# Nanobody variants modelled against Arabidopsis BUB3.3

Target, the mitotic checkpoint protein BUB3.3 of Arabidopsis thaliana: MSGDRLEFENPIEDAVSRLRFSPQSNNLLVASWDSYLRLYDVESSSLSLELNSQAALLDCCFENESTSFTSGSDGFIRRYDLNAGTVDTIGRHDDISTSIVYSYEKGEVISTGFDEKIKFWDTRQRESLVFSTDAGGAVGCVTVSGNNLVVCVDASMHIYDLRNLDEAFQSYASQVEVPIRCITSVPYSRGYAVGSVDGRVAVDFPNTSCSSEIKYSFRCHPKSRNGRLDGVCINAIEFSPCGSGTFVTGDNEGYVISWNAKSRRRLNELPRYSNSIASLAFDHTGELLAIASSHTYQDAKEKEEAPQVFIHRL

Starting nanobody (VHH): QVQLQESGGGLVQPGGSLRLSCAASGGTFSSYAMSWVRQAPGEGREWVSSITWSGKITFYADSVRGRFTIARDNVKNTLYLLMDSLKSDDTAVYYCAKHQYNVPWALFDYWGQGTQVTVSS

Predicted starting complex, target first:
């Protein structure tokens, strides 16, 4: 295991669903199925706050240094005042809300769920819900980059132009051809990288790209590395913000592997973590990698040892 | 405390149909993600099907896809399993179960007592 383990006043009692660094600081959000949202100041190595909610938290995001949001198993979208240490509900999906992201281009919170909706929230408005549209299915994961929102439904990417939300989404089948588990935007292009339930990574360029943007895919592990033939689910994929083309994958066998998307080479592998890798996050400089070693409930054979969060310095 | 009671099991011939019910009490059924799980004699438990708390999304094991239908009635607090085209290897005790955290891929925190389904000529 690599990196410094974070300590919490109340130990994390169930799965970590999402880690997110602030885009402006080394503040780290930790969302957990134990219903707590935790804010950790990595610079001071101290827990800043823990806020209890009434449901398993499945995703989180920063709006800014003082405001964050979660999506939960009860469908509620919750807003957190990180200075006052308070939480309130701004709205709800009609089933489980699986993902939540913040669009800095629109100044809006975007949530998705098993009600097959994408909902847009602007808490500066009298009524927070400002728009809702059809996702085309149950959303498994989401990314937002500039004016593009991508939601993953099974093996397809459903792509929305945030400037023209009244138009139908564009649907692109992923090269992995199995359910997409995680997605991230390629920071130096208009591409997307996805990780699949069966251990593959694909880098796709769904819109009109130049001849140098050639899609590709590969397996993260040789067959049967974990003693099974069914592959190892890729739970997390994240690019370094530094523009070098470095990205990391985290899987159900506890491996964190770094790759270079431009050279298509495997770079490094961290010592194996005791649980699955549930989430990865780079800080805004690319100097820190937060790693959640936690079961995900995606495989009945997962180890369910105590969830832990590590900071790996690059 | 959540209580779950299955009913509707019985003896059927191969190719027959059966409808199982699971009555829920002691909580807020409309917020629960639910599953059917079966256990044949001498075997481990086998997940059969799951449904989200609104009923919008359903999941099926490959062994039953296309033959079984999970449904719920949140007004009557009842979960259903409609079983068609039954085979002898569907013989088992069928349990309904509530998922932890109301998420259909979590572990189970409450189980019913089970109802026997026997498929034999």
């Amino acid at each position: 295991m690599s990196g410094d383990r974070l300590e919490f006043e109340n130990p994390i009692e169930d799965a970590v669903s999402r880690l997110r660094f602030s885009p402006q600081s080394n503040n780290l959000l930790v969302a957990s199925w134990d219903s707590y949202l935790r804010l950790y100041d990595v610079e001071s190595s101290s827990l800043s706050l823990e806020l209890n909610s009434q449901a398993a938290l499945l995703d989180c995001c920063f709006e800014n240094e003082s405001t964050s949001f979660t999506s939960g198993s009860d469908g509620f979208i919750r807003r957190y005042d990180l200075n006052a240490g308070t939480v309130d509900t701004i709205g709800r999906h009609d089933d489980i809300s699986t993902s939540i992201v913040y669009s800095y281009e629109k100044g809006e919170v975007i949530s998705t769920g098993f009600d097959e909706k994408i909902k847009f929230w602007d808490t500066r408005q009298r009524e927070s819900l400002v728009f809702s549209t059809d996702a085309g299915g149950a959303v498994g994961c989401v990314t937002v980059s500039g004016n593009n929102l991508v939601v993953c439904v099974d093996a397809s990417m459903h792509i929305y132009d945030l400037r023209n939300l009244d138009e139908a989404f564009q649907s692109y089948a992923s090269q992995v051809e199995v359910p997409i588990r995680c997605i991230t935007s390629v920071p130096y292009s208009r591409g997307y990288a996805v990780g699949s339930v069966d251990g593959r990574v694909a880098v796709d360029f769904p819109n009109t790209s130049c001849s140098s943007e050639i899609k590709y895919s590969f397996r993260c592990h040789p067959k049967s590395r974990n003693g099974r033939l069914d592959g190892v689910c890729i739970n997390a994929i994240e690019f370094s913000p530094c523009g070098s083309g470095t990205f990391v994958t985290g899987d159900n066998e506890g491996y964190v592997i770094s790759w270079n998307a431009k050279s298509r080479r495997r770079l490094n592998e961290l010592p194996r973590y005791s649980n699955s890798i549930a989430s990865l996050a780079f800080d805004h400089t690319g100097e820190l990698l937060a790693i959640a070693s936690s079961h995900t409930y995606q495989d009945a054979k997962e180890k369910e040892e105590a969830p832990q969060v590590f900071i790996h310095r690059l | 405390q959540v209580q779950l009671q299955e009913s509707g099991g019985g003896l059927v011939q191969p190719g027959g149909s059966l409808r199982l019910s699971c009555a829920a009490s002691g909580g807020t059924f409309s917020s629960y993600a639910m599953s059917w799980v079966r256990q044949a004699p001498g075997e481990g438990r086998e997940w059969v099907s799951s449904i989200t708390w609104s009923g919008k999304i359903t999941f099926y094991a490959d062994s039953v896809r296309g033959r079984f239908t999970i449904a719920r009635d949140n007004v009557k607090n009842t979960l259903y399993l409609l079983m068609d085209s039954l085979k002898s290897d569907d013989t088992a005790v069928y349990y309904c179960a509530k998922h932890q955290y109301n998420v259909p891929w979590a572990l189970f925190d409450y189980w019913g007592q089970g109802t026997q389904v026997t498929v034999s000529s």

The site lay mostly in loops of the target and combined acidic residues (D14, D74, D94, D95, E116) with aromatic and aliphatic ones (W33, I96, F114, Y297). The nanobody's CDR2 gathered around target D95 and F114, while CDR3 covered target W33 and reached D14 and Y297. Numbering is sequential along each chain and follows no antibody scheme.

Nothing was measured in the laboratory: all structures and outcomes were computed. Each mutant was built on and compared with the running best, initially the starting nanobody.

## 1. F59E

F59E, in CDR2, was predicted to bind far worse. The phenylalanine had only grazed target F114, yet with glutamate the nanobody could not be placed reliably. So light a contact hardly explains the loss, although a new negative charge near an acidic site may have contributed. F59 was kept.

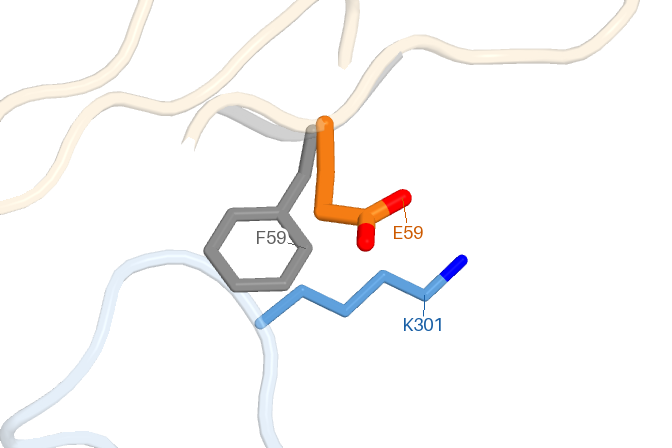
F59E near target K301, with the old binder laid onto the new pose (old side chain gray, new side chain orange, target residues blue). Each close-up shows one of several predicted models, with close polar atoms joined by dashes; only those that persist from model to model count as bonds in the text.

## 2. L107Y

The CDR3 mutation L107Y left the ranking essentially unchanged. Tyrosine preserved leucine's contact with target Y297 and also reached E304, forming a hydrogen bond. Elsewhere, binder F59 and A106 gained packing, but K56 lost contact with target E116 and Y101 lost its backbone hydrogen bond to target S73. These changes may have cancelled out, and the mutation was not carried forward.

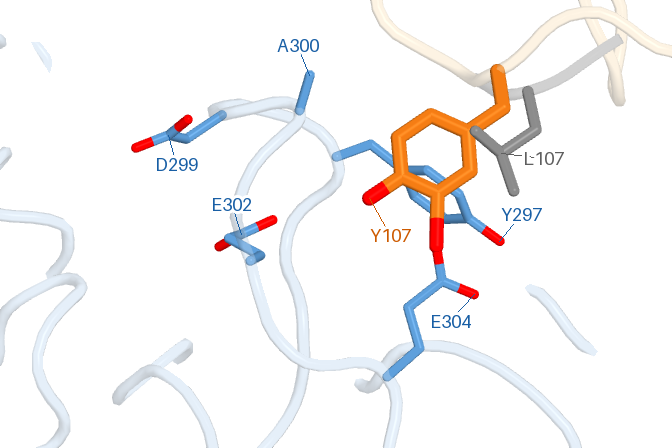
L107Y with target Y297, E304 and neighbouring residues.

## 3. T52R+I57E

T52R+I57E gave a large predicted loss. In CDR2, T52 had hydrogen-bonded to target D95 and touched F114, while I57 had rested against target F114, E116 and A138. The mutant had no dependable binding mode. Arginine may have been too bulky despite its complementary charge, and glutamate may have been repelled by target E116, but the two effects were not separated. Neither mutation was retained.

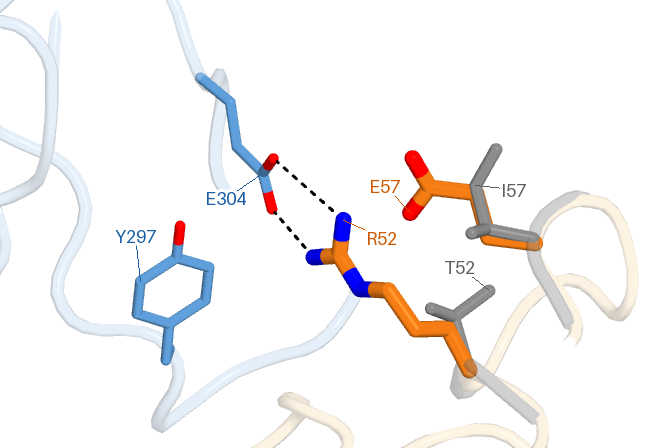
T52R+I57E with target Y297 and E304, the old binder overlaid on the new pose.

## 4. W53N

With W53N, the nanobody ranked far worse. This CDR2 tryptophan had spread across target D74, D94, D95 and I96 and hydrogen-bonded to the backbone of S73. No convincing complex emerged with asparagine, which can donate a hydrogen bond but probably lacked the reach and surface of the indole ring. The starting nanobody remained the running best.

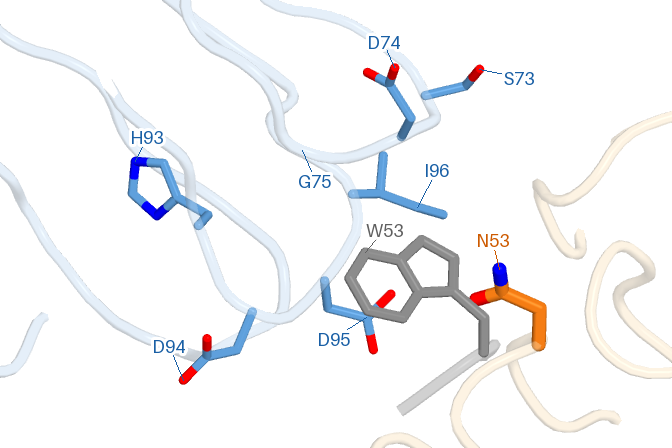
W53N among target residues including S73, D74, D94, D95 and I96.

## 5. T52S+Q100K

T52S+Q100K was expected to enhance affinity. In CDR2, serine kept the hydrogen bond to target D95 while giving up threonine's packing on D95 and F114. In CDR3, Q100 had merely brushed target Y297, whereas K100 formed salt bridges with target D14 and E304. Packing also shifted: binder F59 and P104 settled against target F114, W105 replaced P104 at target I96, and V103 left target S73.

Charge complementarity is a plausible reason for the gain, although neither mutation was tested alone. The double mutant became the running best.

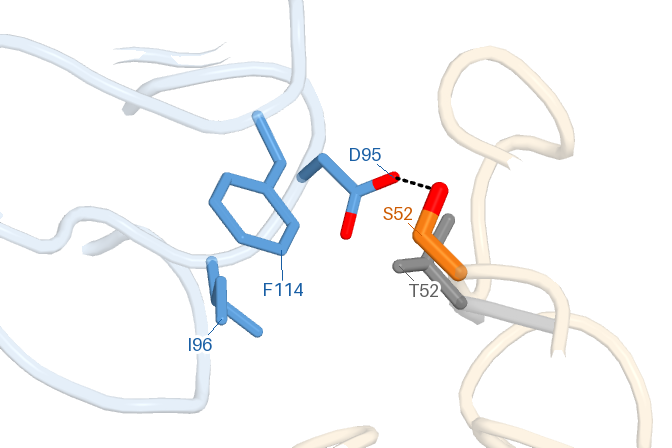
T52S with target D95, I96 and F114.

## 6. K100Q+A106S

A large predicted loss followed from K100Q+A106S, both in CDR3. Glutamine removed the charge that had paired with target D14 and E304, and serine put a hydroxyl where alanine had lain against target W33 and Y297. Either change could have contributed to the uncertain placement of the mutant. K100 and A106 stayed.

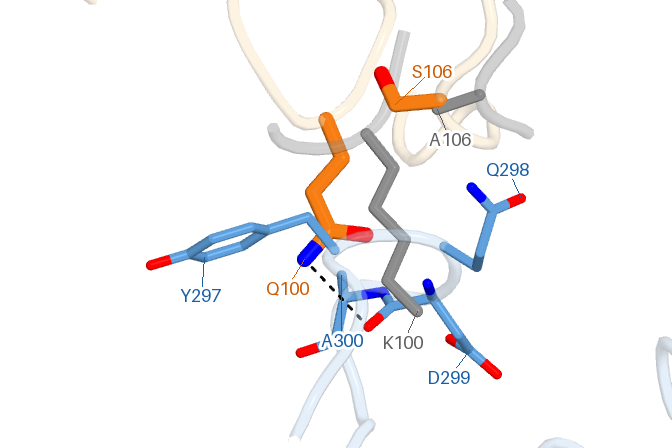
K100Q+A106S with target Y297, Q298, D299 and A300, the old binder superposed on the new pose.

## 7. S52H

S52H was expected to reduce affinity sharply. Serine had supplied a compact hydrogen bond from CDR2 to target D95, and histidine yielded no well-defined complex. Because serine and threonine were both accommodated here, whereas the mutants carrying histidine or arginine fared badly, the position probably had room only for a small side chain. S52 was retained.

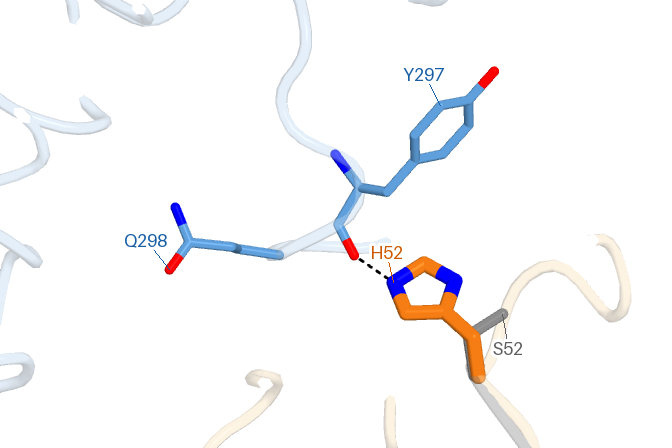
S52H with target Y297 and Q298, the old binder laid onto the new pose.

## 8. K100Q+Y101D

The CDR3 pair K100Q+Y101D ranked far worse. K100 had made two salt bridges, and Y101 had hydrogen-bonded to target D14 while contacting D14, W33 and A56. The mutant could not be docked with confidence. It lacked both a positive charge and an aromatic ring, and its aspartate may have been repelled by target D14, though the share of each change is unknown. The running best was unchanged.

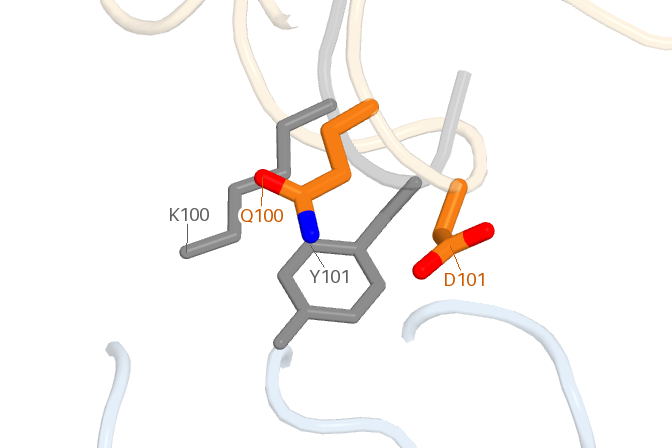
K100Q+Y101D, with the old binder overlaid on the new pose and no target residue near enough to draw.

## 9. I57D+W105S

I57D+W105S was predicted to bind much worse. I57 in CDR2 had contacted target F114, E116 and A138, and W105 in CDR3 had spanned target W33, I96, F114, Y297 and Q298. With two small polar replacements, no reliable arrangement was found. Loss of nonpolar surface is a likely cause, perhaps compounded by an aspartate near target E116. Both mutations were discarded.

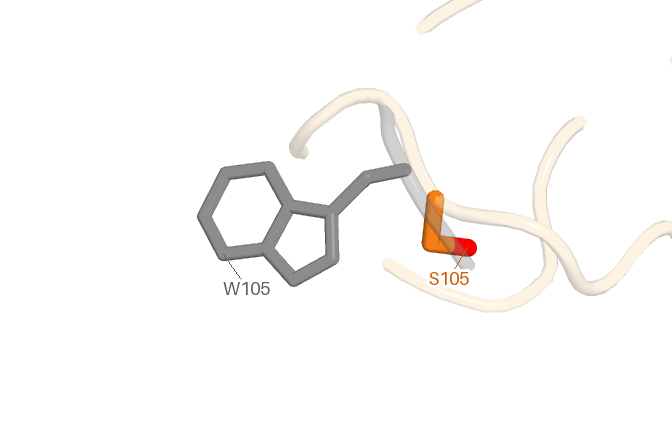
W105S, with the old binder superposed on the new pose and no target residue within drawing range.

## 10. I57V+L107Q

I57V+L107Q produced a predicted gain. The shorter valine in CDR2 still met target F114 and A138 but no longer touched E116. In CDR3, glutamine kept leucine's contact with target Y297 but not the one with E304. Binder W53 also lost its hydrogen bond to target S73, and K100 its salt bridge to target E304.

These lost contacts do not explain the gain. One possibility is that the pair withdrew nonpolar groups from two carboxylates that prefer water. Both mutations entered the running best.

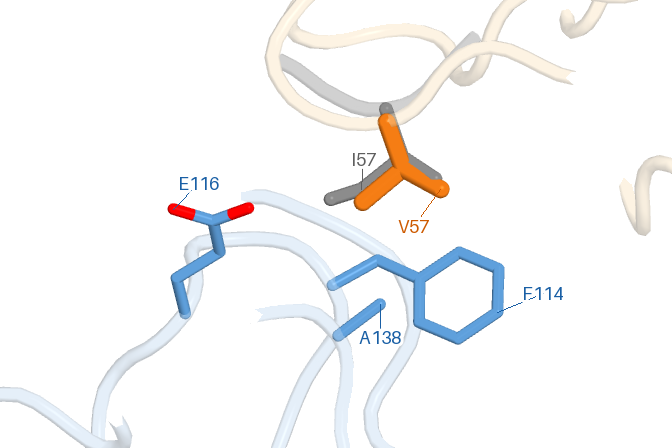
I57V with target F114, E116 and A138.

## 11. N102S

N102S, in CDR3, ranked worse. Asparagine had made only marginal contact with target I96, and serine was similarly peripheral to S73 and I96. Binder W53 and Y101 regained hydrogen bonds to target S73, and W53 gained contact with target D74. However, binder W105 drew away from target Y297 and Q298, which may have outweighed those additions. The mutation was not kept.

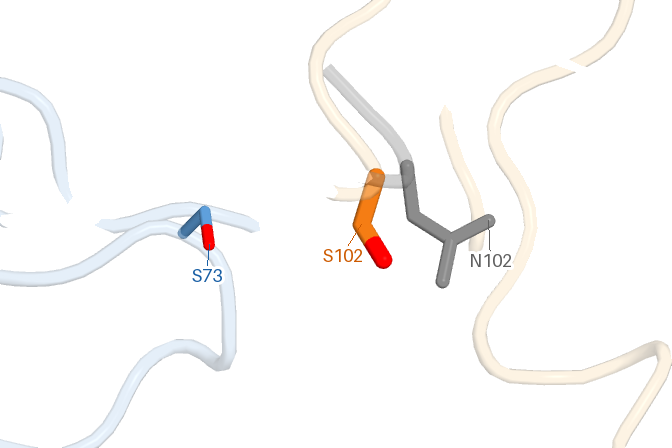
N102S beside target S73.

## 12. S54T+V57I

For S54T+V57I, both in CDR2, the predicted loss was large. S54 had held target D95 through both backbone and side-chain hydrogen bonds, and V57 had lain against target F114 and A138. The mutant's position on the target was uncertain. Since isoleucine had been accommodated at position 57 earlier, crowding by threonine's extra methyl group is the likelier cause, although it was not isolated. S54 and V57 remained.

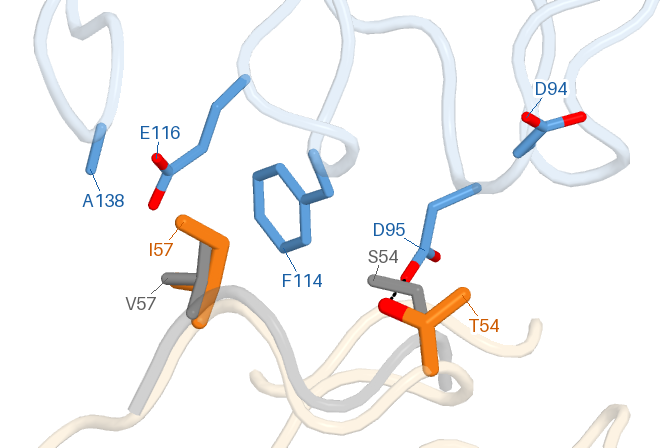
S54T+V57I with target D94, D95, F114, E116 and A138.

## 13. N102A

N102A was expected to reduce affinity. Like serine, alanine only skimmed target S73 and I96, and the same contacts with target S73 and D74 returned. This time binder W53 and W105 both lost their packing against target I96, suggesting that position 102 acted indirectly, through the seating of the tryptophans. The running best kept N102.

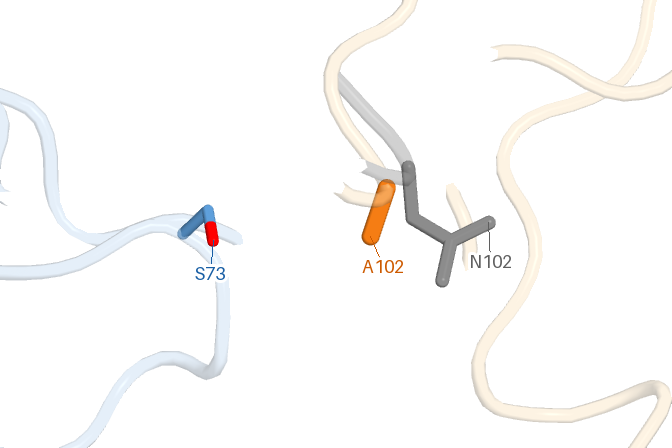
N102A beside target S73.

## 14. N102G

N102G was predicted to bind better. Glycine also had little contact with target S73 and I96, and it restored the same S73 and D74 interactions as serine and alanine. Binder W53 lost a hydrogen bond to target D95, and Y101 its packing on target D14, but both tryptophans kept their packing. Glycine can adopt backbone angles that are costly for other residues, which may have let CDR3 approach target S73 without displacing binder W105. The mutation was carried forward.

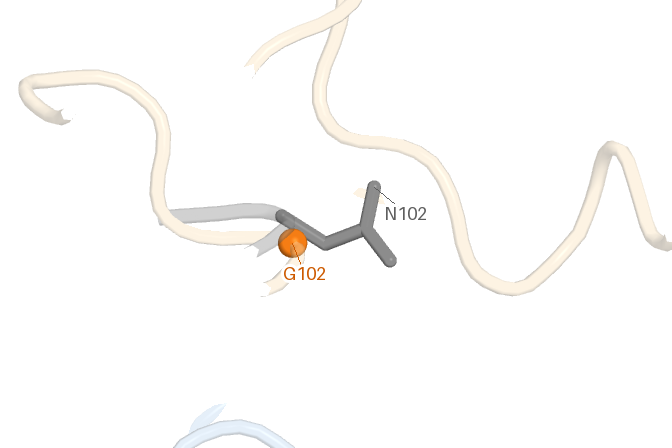
N102G, with no target residue close enough to be shown.

## Overall best design

The best design carried T52S+I57V+Q100K+N102G+L107Q and ranked far better than the starting nanobody.

Final sequence: QVQLQESGGGLVQPGGSLRLSCAASGGTFSSYAMSWVRQAPGEGREWVSSISWSGKVTFYADSVRGRFTIARDNVKNTLYLLMDSLKSDDTAVYYCAKHKYGVPWAQFDYWGQGTQVTVSS

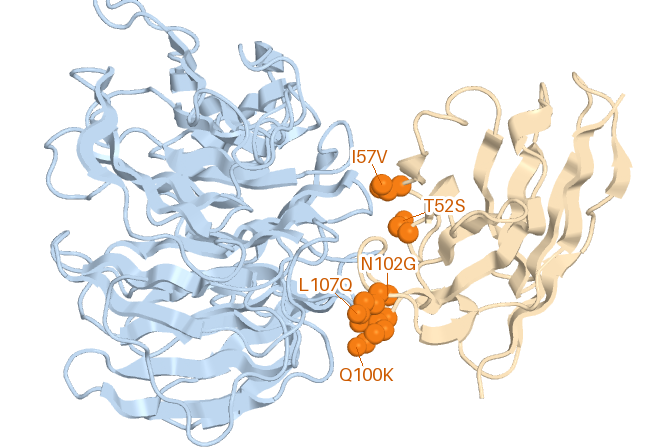
The whole final complex, with the target pale blue, the binder pale orange and side chains that differ from the start as orange spheres.

## What the predictions favored

In CDR2, the predictions favored serines at positions 52 and 54 to hydrogen-bond with target D95, tryptophan at 53 to bridge target S73 and I96, and nonpolar V57 and F59 against target F114. In CDR3, they favored aromatic Y101 at target D14 and W33, and W105 across target W33, I96, F114 and Y297, supported by compact nonpolar residues at 103, 104 and 106. Glycine ranked best of the residues tried at 102.

K100 and Q107 each arrived with another mutation, so their individual value is uncertain. In the final model, Q107 hydrogen-bonded to target E304, while K100 no longer formed salt bridges. The predictions disfavored bulk at 52 and probably 54, and the replacement of interface aromatics with small polar residues. Every mutant that brought a new acidic side chain to this already acidic site ranked far worse.